The target is a STAS/SEC14 domain-containing protein from Sphingomonadales. Its site combines a helical surface with neighbouring loops, and the binder is a 63-residue minibinder.

Target sequence: MEQLERTQEIRTDRAHSELHFTIGGFWTLETMRKFLDELAKAATPFIKARETFSALGDLRHFVPQDRETADAIRQSLLLAQTNGLTRFAVVSESSLVRMQYRRITSGLDVEFFDTPSDAEEWLRTARAP

Starting binder: SLKAQKARAVARLDQKYQGKGDAVGDDISDEKFNELISQYLVKLLAIEKYFKKLFAIERALNN

Backbone model:
Amino acid sequence: MEQLERTQEIRTDRAHSELHFTIGGFWTLETMRKFLDELAKAATPFIKARETFSALGDLRHFVPQDRETADAIRQSLLLAQTNGLTRFAVVSESSLVRMQYRRITSGLDVEFFDTPSDAEEWLRTARAP
Amino acid sequence: SLKAQKARAVARLDQKYQGKGDAVGDDISDEKFNELISQYLVKLLAIEKYFKKLFAIERALNN
């Protein structure tokens, strides 16, 4: 298999109102849009219940994406914010991925972490009633 | 091994471009940042292509 093979996983943590995903490898605009649709579908239970939710993205095997793909990610995040996304924790040690995601997530409540454990802790730290 | 050589090549590329990113910081324009990413991706894909060919040759010689 190729080293840049695309990987993806989505799961929800209903007890913590969290949407967790893992992405890795190289993506195209088309494959990213399909994934973002699946991610949006996974948020439907929170949206229908009119509940806010948070997200954790495990990007430890993700590489920076081209401009069009990065723009699609930003538009999806802005839509998620209007639909109840409050915090987004990003797990990556990559300087380039972090730099790209700081630009993608400008204006959102986002933090970067080296490990999923630290990210989960931040998402669950009380900041509002 | 070829696997180890590839890993070192990718690590060197990552270190180089991480250093370039750190040197320019978040103040650069989006255009300049996207140029940096494009350069990185071209080189990363070139490494993948190169080692894919070497792995194929290695398999052929061992069989």

The helical part of the target's site includes R67, S95, L96, M99, Q100 and R103, while loops supply E2, Q3, L4, F26 and the stretch from V63 to D66. All structures and effects on binding described here come from structure prediction, not from laboratory measurement.

Each step edits the incumbent, the best design so far, and is compared with it. The starting binder is the first incumbent.

## Step 1: Position 40

Does Y40->W improve predicted binding, or is it a liability? It's a liability.

In the binder's second helix, Y40 rests against target P64 and L96. Tryptophan keeps both and also reaches target V63, but binder D26 loses its salt bridge to target R102. The larger ring may shift how the binder sits. Y40 stays.

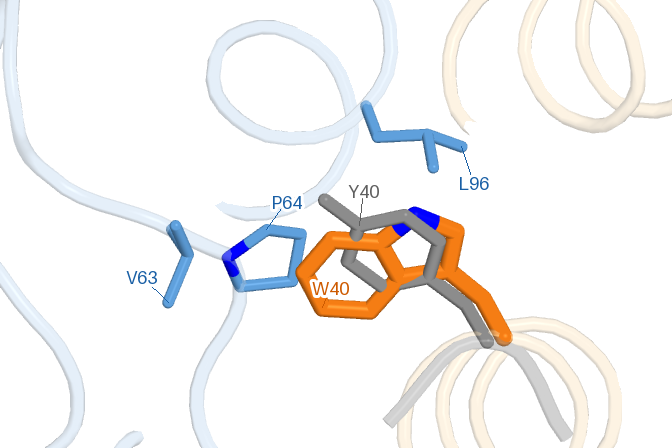
Y40->W beside target V63, P64 and L96, with the old side chain in gray, the new one in orange and target residues in blue. Only one of the repeated predictions is pictured each time, with dashes for its possible hydrogen bonds; a bond that most other predictions lack is treated as absent in the text.

## Step 2: Positions 21 and 33

Is the variant with G21->W and F33->I predicted to bind better than the incumbent, worse, or the same? Worse.

G21, in the binder's first helix, only grazes target M99, while F33, in the second, lies against target M99, Q100 and R103. The variant cannot be placed reliably on the target. Crowding by tryptophan or loss of the phenyl ring could be responsible, and neither edit is kept.

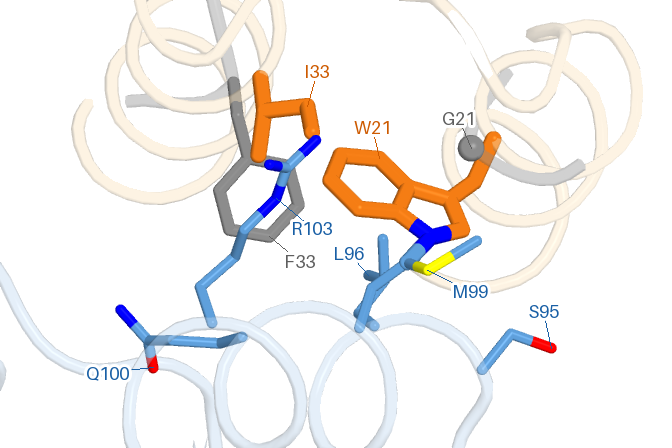
G21->W and F33->I with target S95, L96, M99, Q100 and R103.

## Step 3: Positions 30 and 33

Is D30->K with F33->D deleterious to modelled binding? Yes, deleterious.

The salt bridge to target R103 passes from binder D30 to the new D33, and K30 puts a positive charge against that same arginine. Some contacts form elsewhere, but others go, including binder I28's backbone hydrogen bond to R103. Charge repulsion is a plausible cost, and the pair is dropped.

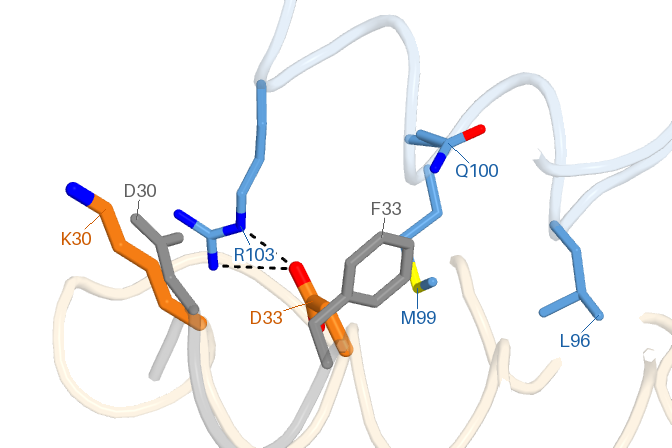
D30->K and F33->D with target L96, M99, Q100 and R103.

## Step 4: Position 29

How would you characterise the computed outcome of S29->E? Essentially unchanged binding.

Serine and glutamate alike hardly reach target R103 from this binder loop. The added negative charge forms no salt bridge, which probably explains its lack of effect. S29 stays.

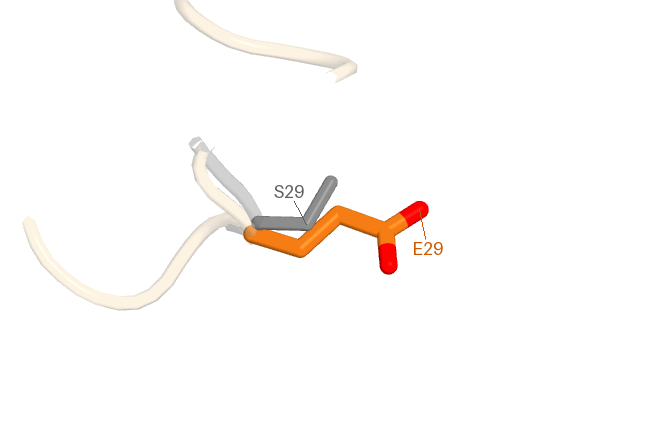
S29->E, with no target residue near enough to be drawn.

## Step 5: Position 18

Is Q18->L expected to improve binding, or to be a liability? It's a liability.

Both side chains lean on target S95 from the binder's first helix. Leucine gives up the polar amide without finding another partner, and binder D26 loses its backbone hydrogen bond to target R103. Either might contribute, and Q18 is retained.

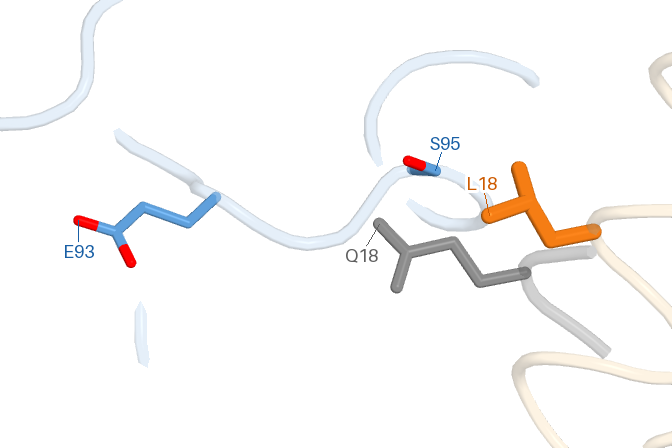
Q18->L with target E93 and S95.

## Step 6: Position 6

For predicted binding, is K6->Y better than the incumbent, worse, or the same? About the same.

K6, early in the binder's first helix, just brushes target Q3. Tyrosine settles against Q3 and hydrogen-bonds to its backbone. Those contacts bring no clear benefit, perhaps because water competes for them at the edge of the site, and the edit is set aside.

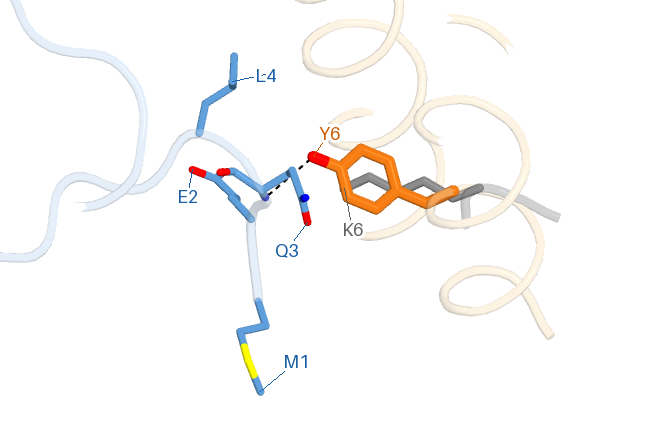
K6->Y with target M1, E2, Q3 and L4.

## Step 7: Position 45

Is L45->I deleterious to computed binding? No, it is neutral.

In the binder's second helix, leucine touches target L4, whereas isoleucine touches target F26 instead. Exchanging one hydrophobic contact for another looks like an even trade, so the incumbent stands.

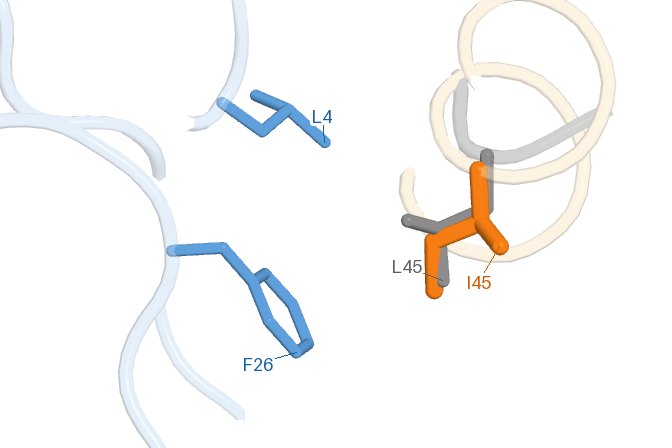
L45->I with target L4 and F26.

## Step 8: Positions 41 and 44

What is the predicted outcome of L41->K with L44->Y? Severely impaired binding.

These second-helix leucines cover a nonpolar patch, with L41 on target F26 and L44 on target L4 and V63. The variant has no dependable bound arrangement. A charge and a bulkier, more polar ring may both suit this patch poorly, though their effects cannot be separated. Both leucines stay.

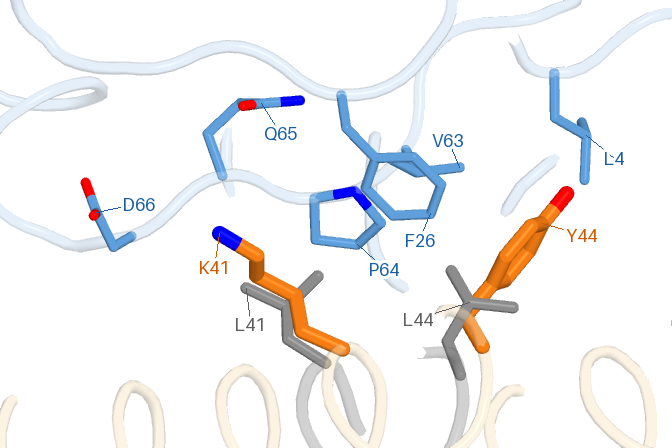
L41->K and L44->Y with target L4, F26 and V63 through D66.

## Step 9: Position 33

Does F33->D alone improve modelled binding, or is it a liability? Neither; it's neutral.

Aspartate keeps contact with target M99, loses Q100 and forms a salt bridge with R103. Elsewhere, binder Y17 and G19 replace D22 in hydrogen bonding to target S95, and binder D26 loses its polar contacts. Gains and losses seem to cancel, and F33 stays. This suggests that the setback in step 3 involves D30->K, alone or in combination.

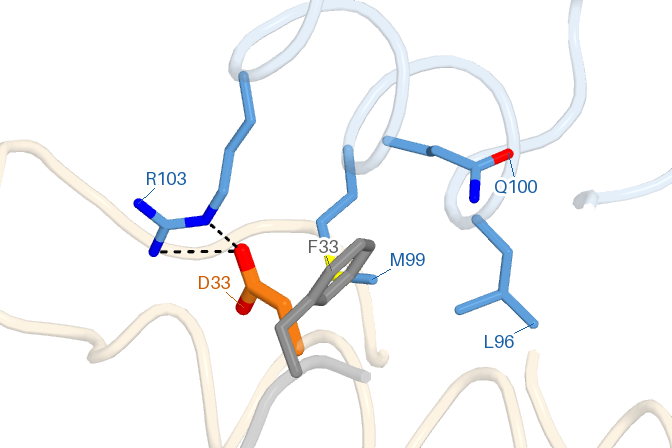
F33->D with target L96, M99, Q100 and R103.

## Step 10: Position 26

Is the D26->Y variant expected to bind better, worse, or the same? Much the same.

From the binder's loop, D26 makes a salt bridge to target R102 and a backbone hydrogen bond to R103. Tyrosine instead lies against target M99 and R102. Its ring apparently makes up for the lost polar contacts without surpassing them, so D26 remains.

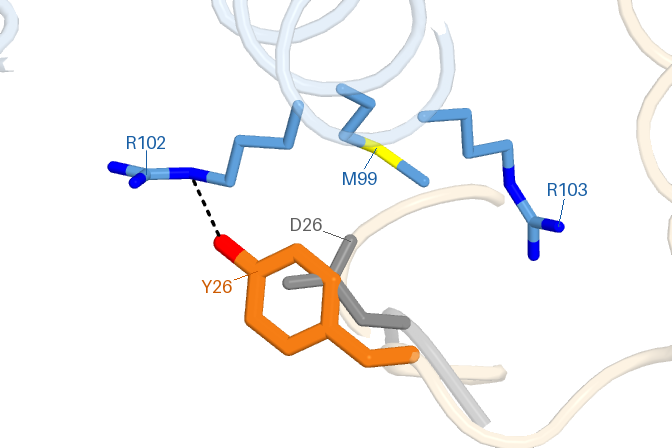
D26->Y with target M99, R102 and R103.

## Step 11: Positions 37 and 41

Is I37->L with L41->V deleterious to predicted binding? Yes, strongly so.

In the incumbent's second helix, I37 meets target P64 and L96, and L41 meets target F26. After the edits, the binder's placement is uncertain. Both replacements are still hydrophobic, so length and branching probably matter at one or both positions. Neither edit is carried forward.

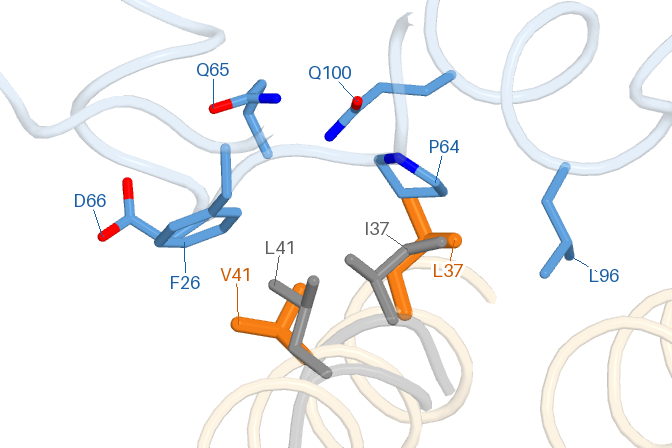
I37->L and L41->V with target F26, P64, Q65, D66, L96 and Q100.

## Step 12: Position 21

How would you describe the modelled outcome of G21->V? Roughly unchanged binding.

Valine makes real contact with target M99, which glycine scarcely reaches. However, binder D22 loses its hydrogen bond to target S95, and binder D26 its links to target R102 and R103. These losses may offset the new packing, and the edit is not kept.

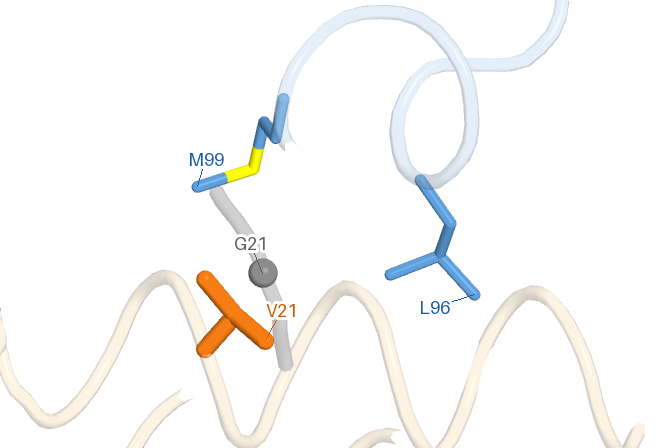
G21->V with target L96 and M99.

## Step 13: Position 30

Does D30->L improve computed binding, or is it a liability? It's a liability.

Leucine cannot replace the salt bridge from the binder's second helix to target R103, and hardly meets the arginine at all. Binder Y17 gains target L96, but binder D26 loses its hydrogen bond to R103 and binder N34 leaves target R67. As in step 3, the negative charge appears valuable. D30 stays.

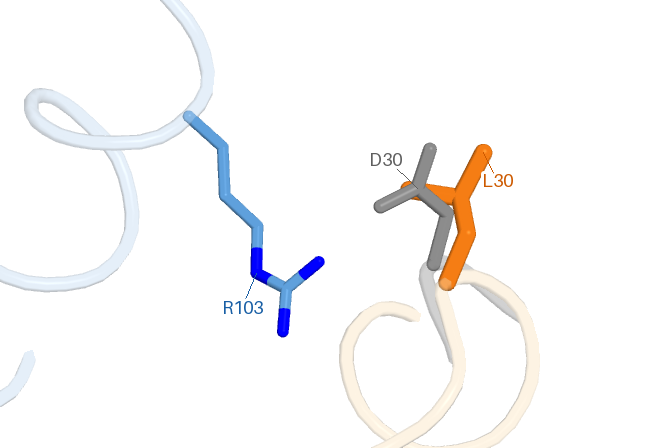
D30->L with target R103.

## Step 14: Positions 45 and 48

Is the variant with L45->F and E48->D predicted to bind better than the incumbent, worse, or the same? Better.

F45 spans target L4 and F26, where leucine and isoleucine each reach only one. Further along the second helix, D48 keeps target L4, loses Q3 and sits near the like charge of target E2. Binder K6 gains a salt bridge to E2 and binder Y17 meets target L96, while binder D22's hydrogen bond to target S95 goes.

The ring's wider coverage is a plausible explanation, but neither edit is tested alone. Both enter the new incumbent.

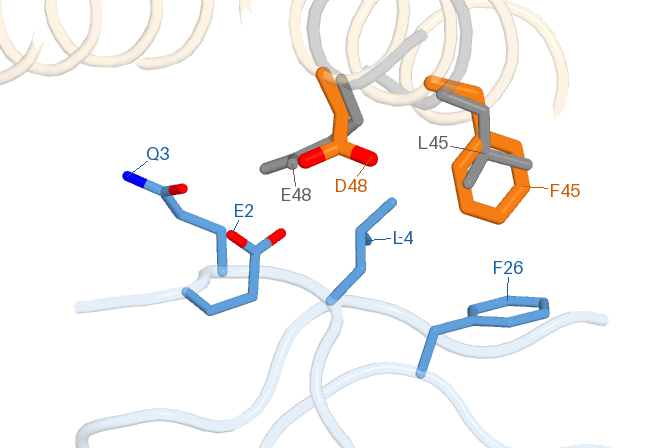
L45->F and E48->D with target E2, Q3, L4 and F26.

## Step 15: Position 6

Is K6->R deleterious to modelled binding? No, it is neutral.

Arginine keeps the positive charge but gives up lysine's salt bridge to target E2, only skimming M1, E2 and Q3. Together with step 6, this suggests that little depends on this position's contacts. K6 remains.

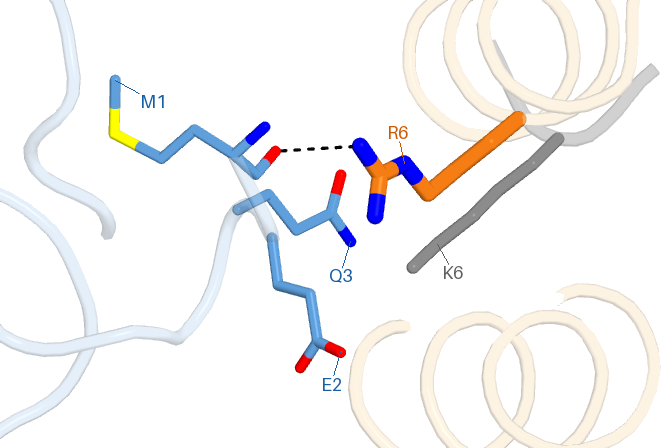
K6->R with target M1, E2 and Q3.

## Step 16: Position 18

How would you characterise the predicted outcome of Q18->I? Improved binding.

Isoleucine keeps glutamine's contact with target S95 and adds L96, while binder L41 gains target D66. Leucine, tried on the earlier incumbent, misses L96 and fares worse, so branching close to the backbone may matter more than hydrophobicity alone. I18 joins the incumbent.

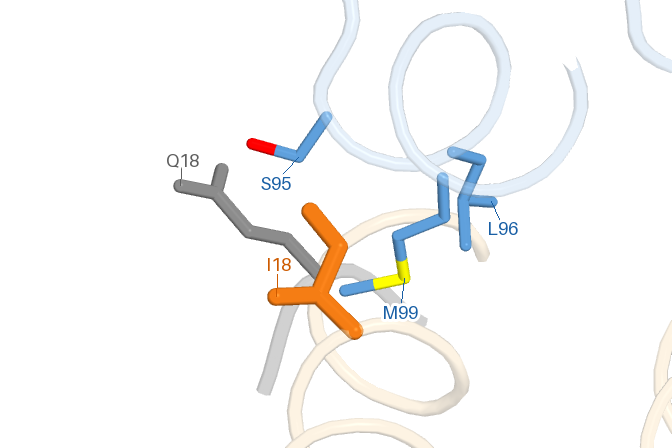
Q18->I with target S95, L96 and M99.

## Step 17: Positions 17 and 33

Does Y17->I with F33->D improve expected binding, or is it a liability? It's a large liability.

In the binder's first helix, I17 touches target L96 just as tyrosine does. D33 keeps target M99 and R103 and adds a salt bridge to the latter, but loses Q100. Binder I37 gains target M99 and Q100, while binder L41 loses target D66.

These contacts do not explain so large a drop. F33->D is neutral in step 9, so the cause could be Y17->I, the removal of both rings together, or the changed incumbent. Both edits are dropped.

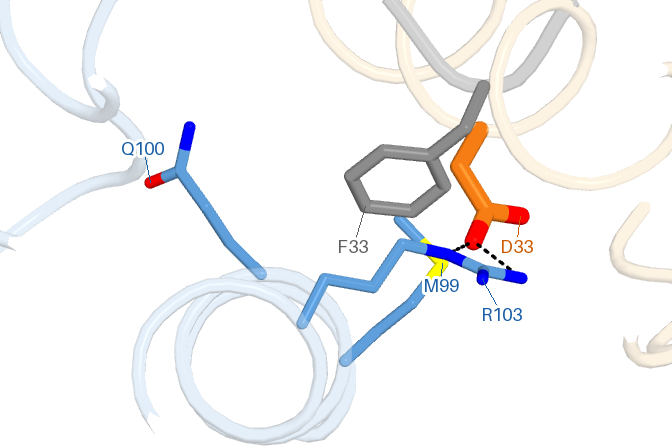
F33->D with target M99, Q100 and R103.

## Step 18: Position 21

For computed binding, is G21->I better than the incumbent, worse, or the same? Far better.

Binder G21 has no consistent contact in this incumbent, whereas isoleucine rests on target M99. It probably fills a gap beside that nonpolar side chain, and replacing flexible glycine may steady the helix. Valine also reaches M99 yet is neutral in step 12, so the extra carbon or the intervening edits may make the difference. I21 is kept.

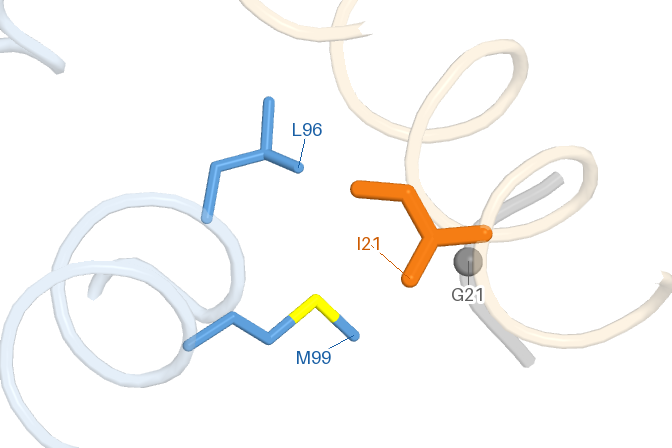
G21->I with target L96 and M99.

## The final design

The best design overall carries Q18->I, G21->I, L45->F and E48->D. It is predicted to bind far better than the start, and its interface is modelled with confidence.

Final binder: SLKAQKARAVARLDQKYIGKIDAVGDDISDEKFNELISQYLVKLFAIDKYFKKLFAIERALNN

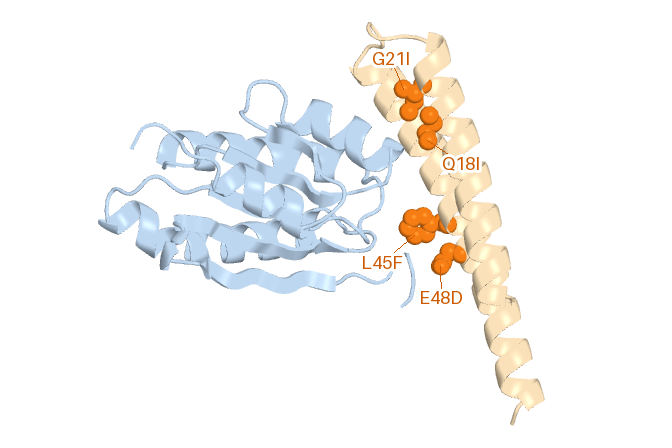
The whole final complex, with the target in pale blue, the binder in pale orange and side chains that differ from the start as orange spheres.

## What this target wants

The predictions favor a closely fitted hydrophobic face along the binder's second helix. I37 and Y40 cover target P64, L41 meets target F26, Q65 and D66, and L44 meets target L4 and V63. An aromatic ring at binder position 45, favored in company with D48, spans target L4 and F26.

Against the target's helical surface, they favor isoleucine at binder positions 18 and 21, covering target S95, L96 and M99, with the rings of binder Y17 and F33 alongside. They also favor a negative charge at binder position 30 to pair with target R103. Binder positions 6, 26 and 29 tolerate the replacements tried, without clear gain.

The predictions disfavor losing the acid at binder position 30, tryptophan at 40 and leucine at 18. They also disfavor W21 with I33 and, most strongly, K41 with Y44, L37 with V41, and I17 with D33, each judged only as a pair. Side chains of similar chemistry can fare very differently here, so predicted binding appears to depend on shape as well as hydrophobicity.